# A nanobody against a hemerythrin domain

The target is a hemerythrin domain-containing protein from Streptomycetaceae, and the sequence used here may be a single domain of it. The binding site is mostly helical, combining acidic and leucine side chains with a loop near the N-terminus.

Target sequence: MPASSPIDLIDTLTEQHERIRELLAEVESTDDAARQDALDELGDLLVLHETGEGYLTAPDAGSSSAEAADLARRLTALDAAGPDFAAGFARFAADVRAHAEREEREEFPAARAAHSPDELHEMGNRLLKAERGTLSG

Starting nanobody sequence: QVQLVESGGGLVQAGGSLRLSCTASGRGFSFSDMAWFRQAPGKEREFLATVFVYVPYTYYMDSVKGRFTISRDKGKNTVYLQMDSLKPEDTAVYYCTATLIRDPGKVYWGQGTQVTVSS

In silico complex, binder last:
Amino acid sequence: MPASSPIDLIDTLTEQHERIRELLAEVESTDDAARQDALDELGDLLVLHETGEGYLTAPDAGSSSAEAADLARRLTALDAAGPDFAAGFARFAADVRAHAEREEREEFPAARAAHSPDELHEMGNRLLKAERGTLSG
Amino acid sequence: QVQLVESGGGLVQAGGSLRLSCTASGRGFSFSDMAWFRQAPGKEREFLATVFVYVPYTYYMDSVKGRFTISRDKGKNTVYLQMDSLKPEDTAVYYCTATLIRDPGKVYWGQGTQVTVSS
């Protein structure tokens, strides 16, 4: 990318949490075509988001891949046309919200203490590159 | 499946402004980025600016930096190009593009909208 940089990784992940919460609420509040669009966006965003979280927690990217695979599997296991979707999704949504809240309370402050601003900006640039469609690597 | 429709083009005097819009339609997609290009008569298509959706970042070519602003509606499939201080050399067909997160090798293009800047 040229000389410009995005905001740091933690600010980026926090902004993504805001969008994730909006999508969770949209899925919970509608049962038409807009629900399926929200589910599709949520799935794509969670994969990108988990990739970014992986930059903070380990030099090995394996934990990020396992978390993304688990989220994808849980979303796939929810049958949007099935009679149990609302209850299954509510459980999933509660888990996603709890995860985001824990990160904002504990993990993100710890990560800011553990990384320089330049490191966090470099990680933000790395996630930007992944957003351009290098996730399937 | 994904269709992009530009609007907002027209005739404007040099020094004037226009705001272009591009709306994506279709289902089952999430964009990684949206961008604007232009093509003047007899010239190659020229990249102008891009905005990323989930990592907040914009980029501009030097030829338009400071005069053009790319933006998008939060949570919507619409991107804008605000064009200020227009010059006759900005006369071109303007195209929007989008790239999907899950299909990075596929760039979707609109049909274009004409911008004409008179001296």

Both chains are numbered sequentially, without an antibody numbering scheme. All structures and binding changes here are computational predictions, not measurements.

At the start, the nanobody's CDR2 loop lies across target Leu45, Leu48, Leu127, Leu128 and Glu131, while CDR1 and CDR3 reach target Asp37 and Asp44. Each mutant is made from the working design, the best so far, and compared with it. Substitutions always refer to the nanobody.

## CDR1 and CDR2 across the site

The predicted affinity conferred by S30P + S32G trails far behind that of the working design. Binder Ser30 hydrogen-bonds to target Asp44, and Ser32 rests against target Glu131. Both hydroxyls disappear, and proline stiffens the backbone where glycine loosens it, which may distort CDR1. The mutant cannot be placed reliably, so its new contacts are unknown.

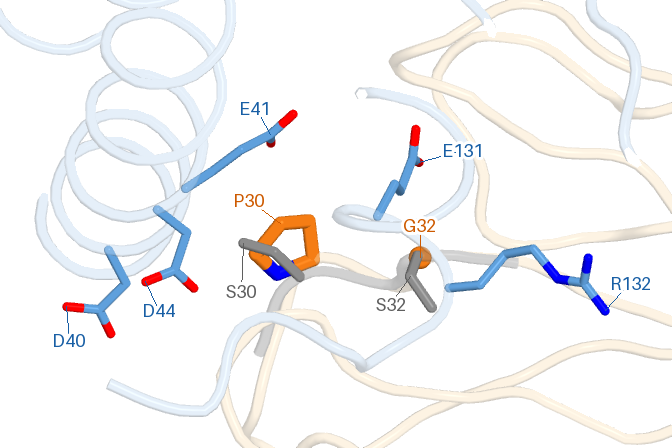
S30P + S32G near target Asp44 and Glu131, with old side chains in gray, new ones in orange and target residues in blue. Only one of the repeated predictions is pictured each time, with dashes for its possible hydrogen bonds; the text counts only contacts that most of the models share.

With S30H + Y54L + Y57A, the modelled hold on the target is looser. Binder Tyr54 lies against target Leu45 and Leu48 and hydrogen-bonds to Glu41, while binder Tyr57 covers target Ser4 to Pro6 and Leu128. Removing both rings plausibly costs buried surface, although His30 may contribute and the binding mode is uncertain.

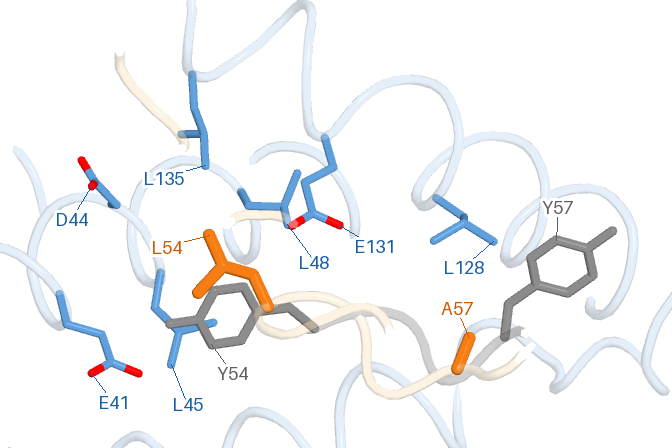
Y54L + Y57A with target Glu41, Leu45, Leu48 and Leu128.

R27K + F52N + Y57D is predicted to be strongly unfavorable for binding. Lysine keeps the charge that binder Arg27 uses to pair with target Asp37. However, binder Phe52 and Tyr57 both touch target Leu128, and small polar replacements probably cover that leucine poorly. No dependable structure emerges to confirm this.

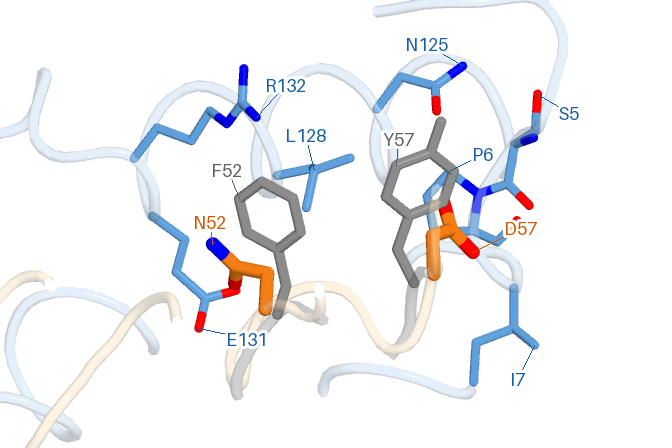
Y57D + F52N near target Pro6, Leu128 and Arg132, with the mutant laid onto the working design's pose.

For T50D + V55N + Y57N, the computed effect is again very unfavorable. Binder Thr50 has no lasting target contact, but Val55 nestles among target Thr12, Leu127, Leu128 and Glu131. Asparagines at 55 and 57 would put amides against largely nonpolar surface, a possible reason the complex is poorly defined.

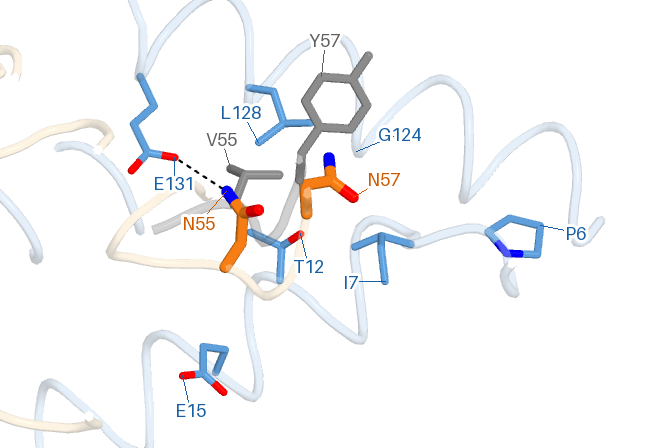
V55N + Y57N with target Pro6, Thr12 and Leu128.

The T50E + Y54E mutant is expected to bind much less avidly than the working design. Glutamate at binder position 54 would replace an aromatic ring with a negative charge near target Glu41 and Glu131. Repulsion is plausible, but the placement is unreliable and Glu50 adds a charge too.

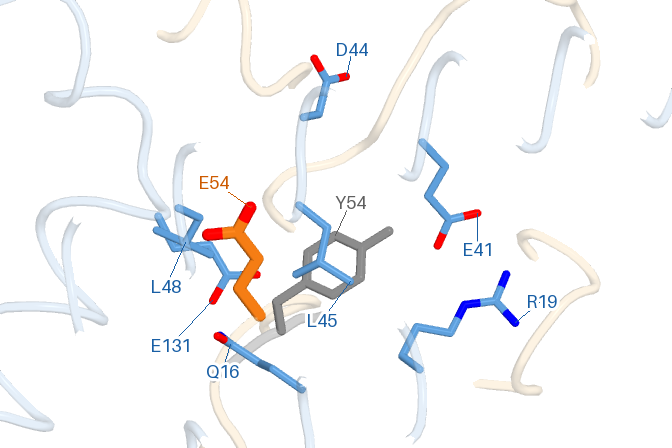
Y54E near target Glu41, Leu48 and Glu131, with the mutant laid onto the working design's pose.

Carrying V53Y + Y57I + Y59F, the modelled complex appears far less stable. Binder Val53 only grazes target Glu131, while Tyr57 and Tyr59 lie along the target's N-terminal segment, the latter against Pro2. All the replacements offer nonpolar surface, so shape may be the difficulty, though no trustworthy arrangement shows where.

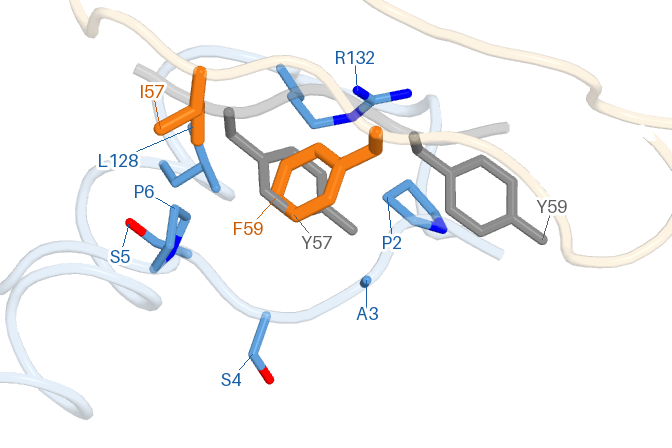
Y57I + Y59F with target Pro2, Pro6 and Leu128.

Predicted affinity with S32R + Y54W falls well below that of the working design. Binder Arg32 could in principle pair with target Glu131, and Trp54 remains aromatic. Both are bulkier than the residues they replace, however, and may crowd the site; their contacts remain unresolved.

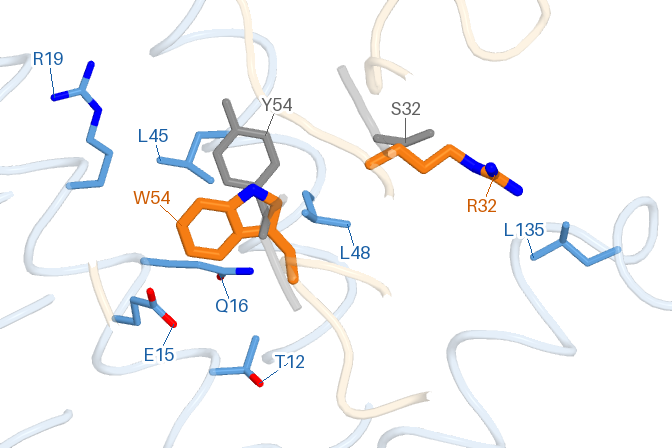
Y54W + S32R with target Gln16, Leu45 and Leu48.

## CDR1 and the acidic helix

G28R + F29L tightens the modelled hold on the target. Binder Gly28 only brushes target Asp37 and Asp40. Arg28 forms salt bridges with target Glu26 and Glu41, lies against Asp37 and Ala38, and makes a backbone hydrogen bond to Asp37, despite the like charge of target Arg19 nearby.

Neither residue at binder position 29 keeps a target contact, but binder Asp33 gains a salt bridge to target Arg132. Fuller contact around position 28 may explain the gain, though an indirect effect of Leu29 is possible. Both substitutions enter the working design.

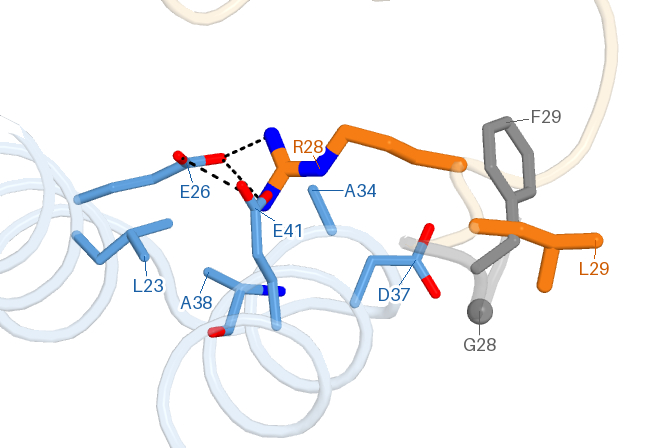
G28R + F29L near target Glu26, Asp37 and Glu41, with the old binder laid onto the new pose.

R28P + S30A + Y54D is computed to be highly unfavorable for binding. It removes the side chains behind binder Arg28's salt bridges and Ser30's hydrogen bond to target Asp44, and again puts an acid near target Glu41 and Glu131. Any of these could matter, and the mutant has no convincing placement.

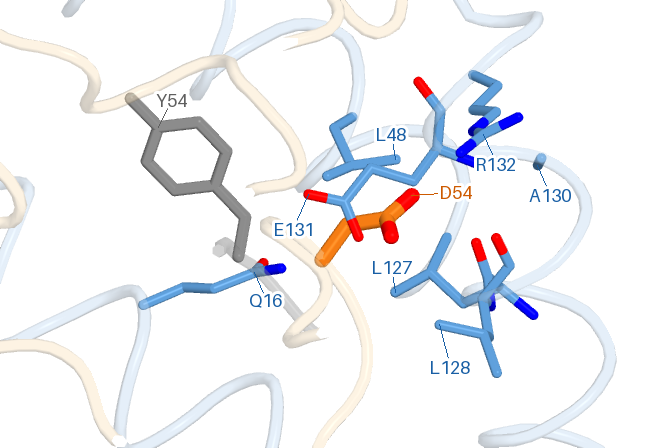
Y54D near target Gln16, Leu48 and Glu131, with the mutant laid onto the working design's pose.

## The loops around target Leu128, Arg132 and Asp44

For F52Y + I101L + K106V, the predicted effect is favorable. Binder Tyr52 keeps phenylalanine's contacts with target Leu128 and Arg132 and adds a hydrogen bond to Arg132. In CDR3, Leu101 touches target Glu131 as well as Asp44, while position 106 stays clear of the target.

The added contacts may outweigh the loss of hydrogen bonds from binder Arg28 to target Asp37 and binder Ser30 to target Asp44. No substitution can be credited alone, and all three are carried forward.

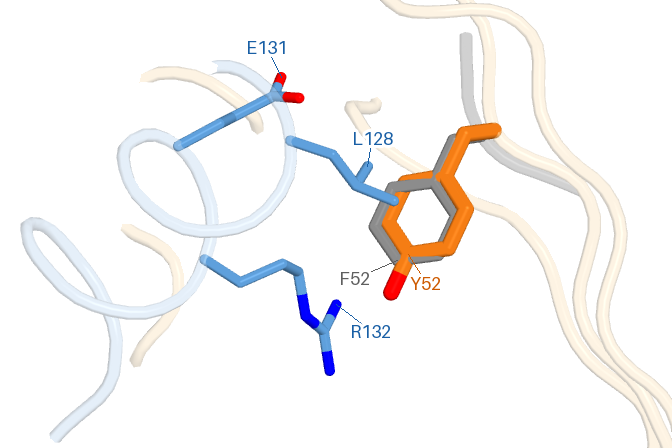
F52Y with target Leu128, Glu131 and Arg132.

The S30K + P56L + Y57W mutant is expected to bind far less avidly than the working design. Binder Lys30 gains a salt bridge to target Asp44, Trp57 hydrogen-bonds to target Thr12, and Leu56 meets target Glu15 and Gln16 where proline touched Ile7. But the nanobody shifts, and its Arg28 loses the salt bridges to target Glu26 and Glu41. Attractive local contacts apparently do not compensate for the altered fit.

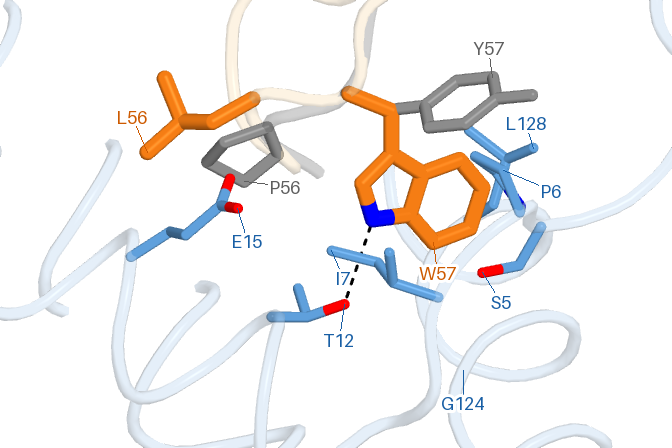
Y57W + P56L near target Ile7, Thr12 and Glu15, with the old binder laid onto the new pose.

With Y54F + P56Y + R102S, the computed complex appears much less stable. Binder Phe54 touches target Leu45, Leu48 and Glu131 but lacks the hydroxyl to bond with Glu41. Tyr56 trades target Ile7 for Glu15, and Ser102 gives up arginine's salt bridge to target Asp44. The lost polar links are plausible causes, though their shares cannot be separated.

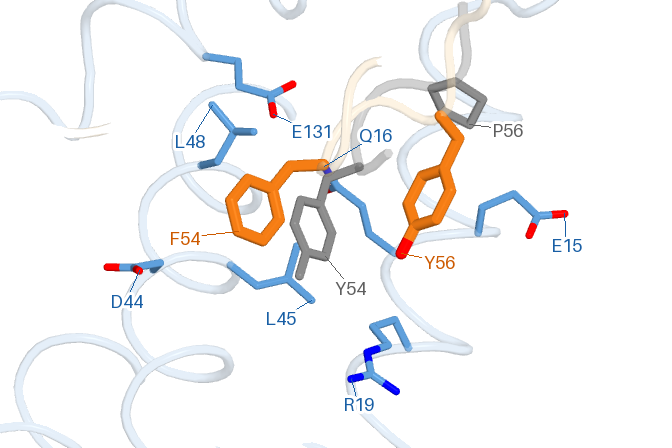
Y54F + P56Y with target Glu15, Leu45 and Leu48.

Y52R + D103W confers a predicted affinity far below that of the working design. Binder Arg52 pairs with target Glu131, but loses tyrosine's packing and hydrogen bond with target Arg132 and brings a like charge close to it. That repulsion may outweigh the salt bridge. Position 103 makes no sustained target contact before or after, though Trp103 could affect CDR3's shape.

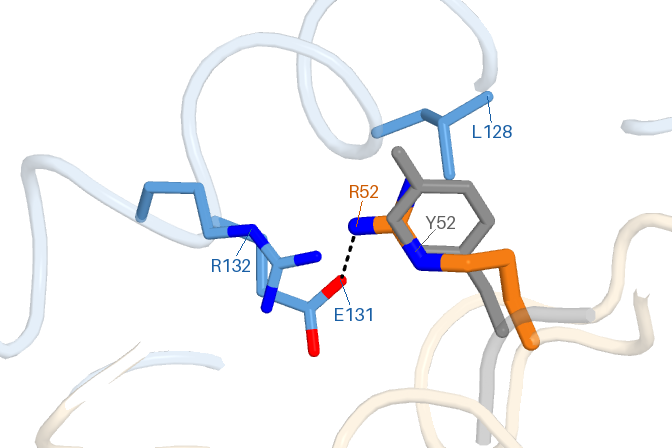
Y52R with target Leu128, Glu131 and Arg132.

R28N + Y52V gives a tighter modelled hold on the target. Binder Asn28 stays against target Asp37, shedding both the salt bridges and the proximity to target Arg19. Val52 loses the hydrogen bond but touches target Leu128, Glu131 and Arg132. Binder Tyr54 regains packing and a backbone hydrogen bond with target Glu131, and binder Asp33 settles against target Arg132.

The smaller side chains may let CDR2 seat more closely. The salt bridges at 28 and the hydrogen bond at 52 are evidently dispensable in this combination. Both substitutions join the working design.

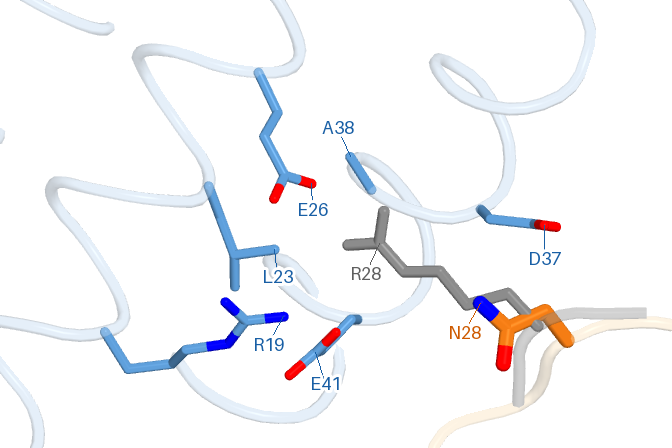
R28N with target Arg19, Glu26, Asp37 and Glu41.

## CDR2 against target Thr12 and Leu127

T50G + V55I is predicted to be strongly unfavorable for binding. Binder Ile55 still touches target Thr12, Leu127 and Leu128, but loses valine's contact with Pro6 and the backbone hydrogen bond to Glu131. Binder Asp33 and Val52 also stop packing against target Arg132. The extra carbon may lift CDR2, or glycine may loosen the loop by replacing Thr50, which only skims Arg132.

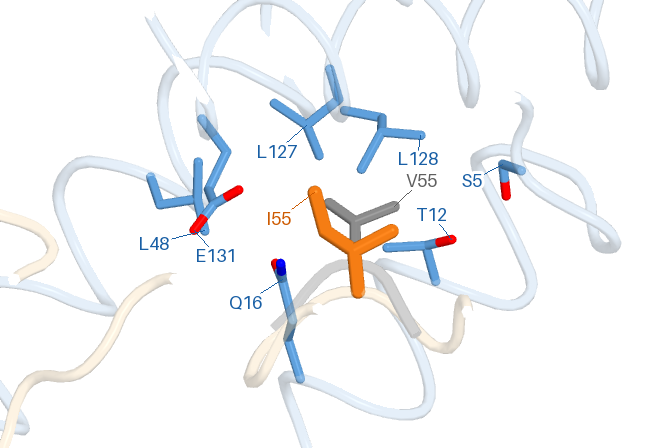
V55I with target Thr12, Leu127, Leu128 and Glu131.

For V55L + L101N + R102H, the computed effect is likewise very unfavorable. Leucine enlarges binder position 55, Asn101 offers less nonpolar surface to target Asp44 and Glu131, and mostly neutral His102 is a poor substitute for arginine's pairing with Asp44. The binding mode is too uncertain to distinguish these explanations.

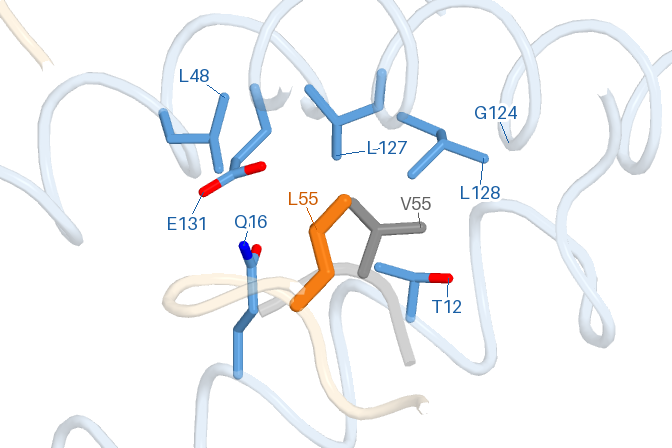
V55L with target Thr12, Leu127 and Leu128.

## The resulting interface

The best design overall is the R28N + Y52V mutant, which differs from the start by G28N + F29L + F52V + I101L + K106V. It is predicted to bind far better than the starting nanobody, with a confidently modelled interface.

Final nanobody sequence: QVQLVESGGGLVQAGGSLRLSCTASGRNLSFSDMAWFRQAPGKEREFLATVVVYVPYTYYMDSVKGRFTISRDKGKNTVYLQMDSLKPEDTAVYYCTATLLRDPGVVYWGQGTQVTVSS

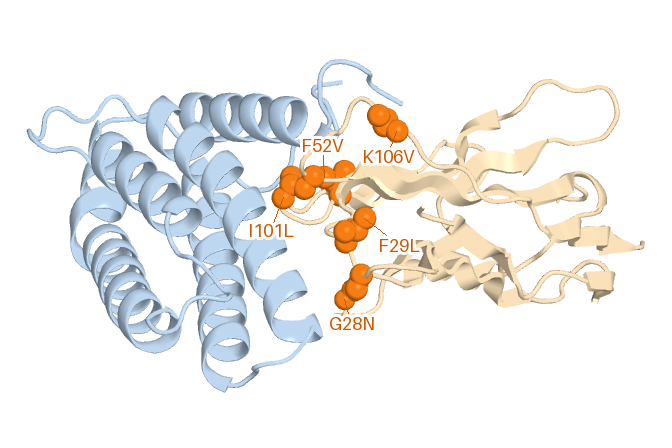
The whole final complex, with the target in pale blue, the binder in pale orange and side chains that differ from the start as orange spheres.

The predictions favor a CDR2 that fits closely against the target's leucines. Binder Tyr54 supplies a ring for target Leu45 and a hydroxyl for Glu41, Val55 a compact nonpolar group beside target Leu127 and Leu128, and Pro56 and Tyr57 cover for the N-terminal loop. Every mutant altering these positions fares worse, though always with other substitutions present. Position 52 does best with an uncharged side chain that packs against target Leu128 and Arg132, valine in the best design.

Around this core, the predictions favor complementary charges: binder Arg27 with target Asp37 and Asp40, Arg102 with Asp44, Asp33 with Arg132, and framework Lys74 with Glu22. Binder Asn28 and Leu101 add packing without charge. They argue against acids at binder position 54, extra bulk at 54 to 56, small polar residues at 55 or 57, a positive charge at 52, and giving up the arginine at 102.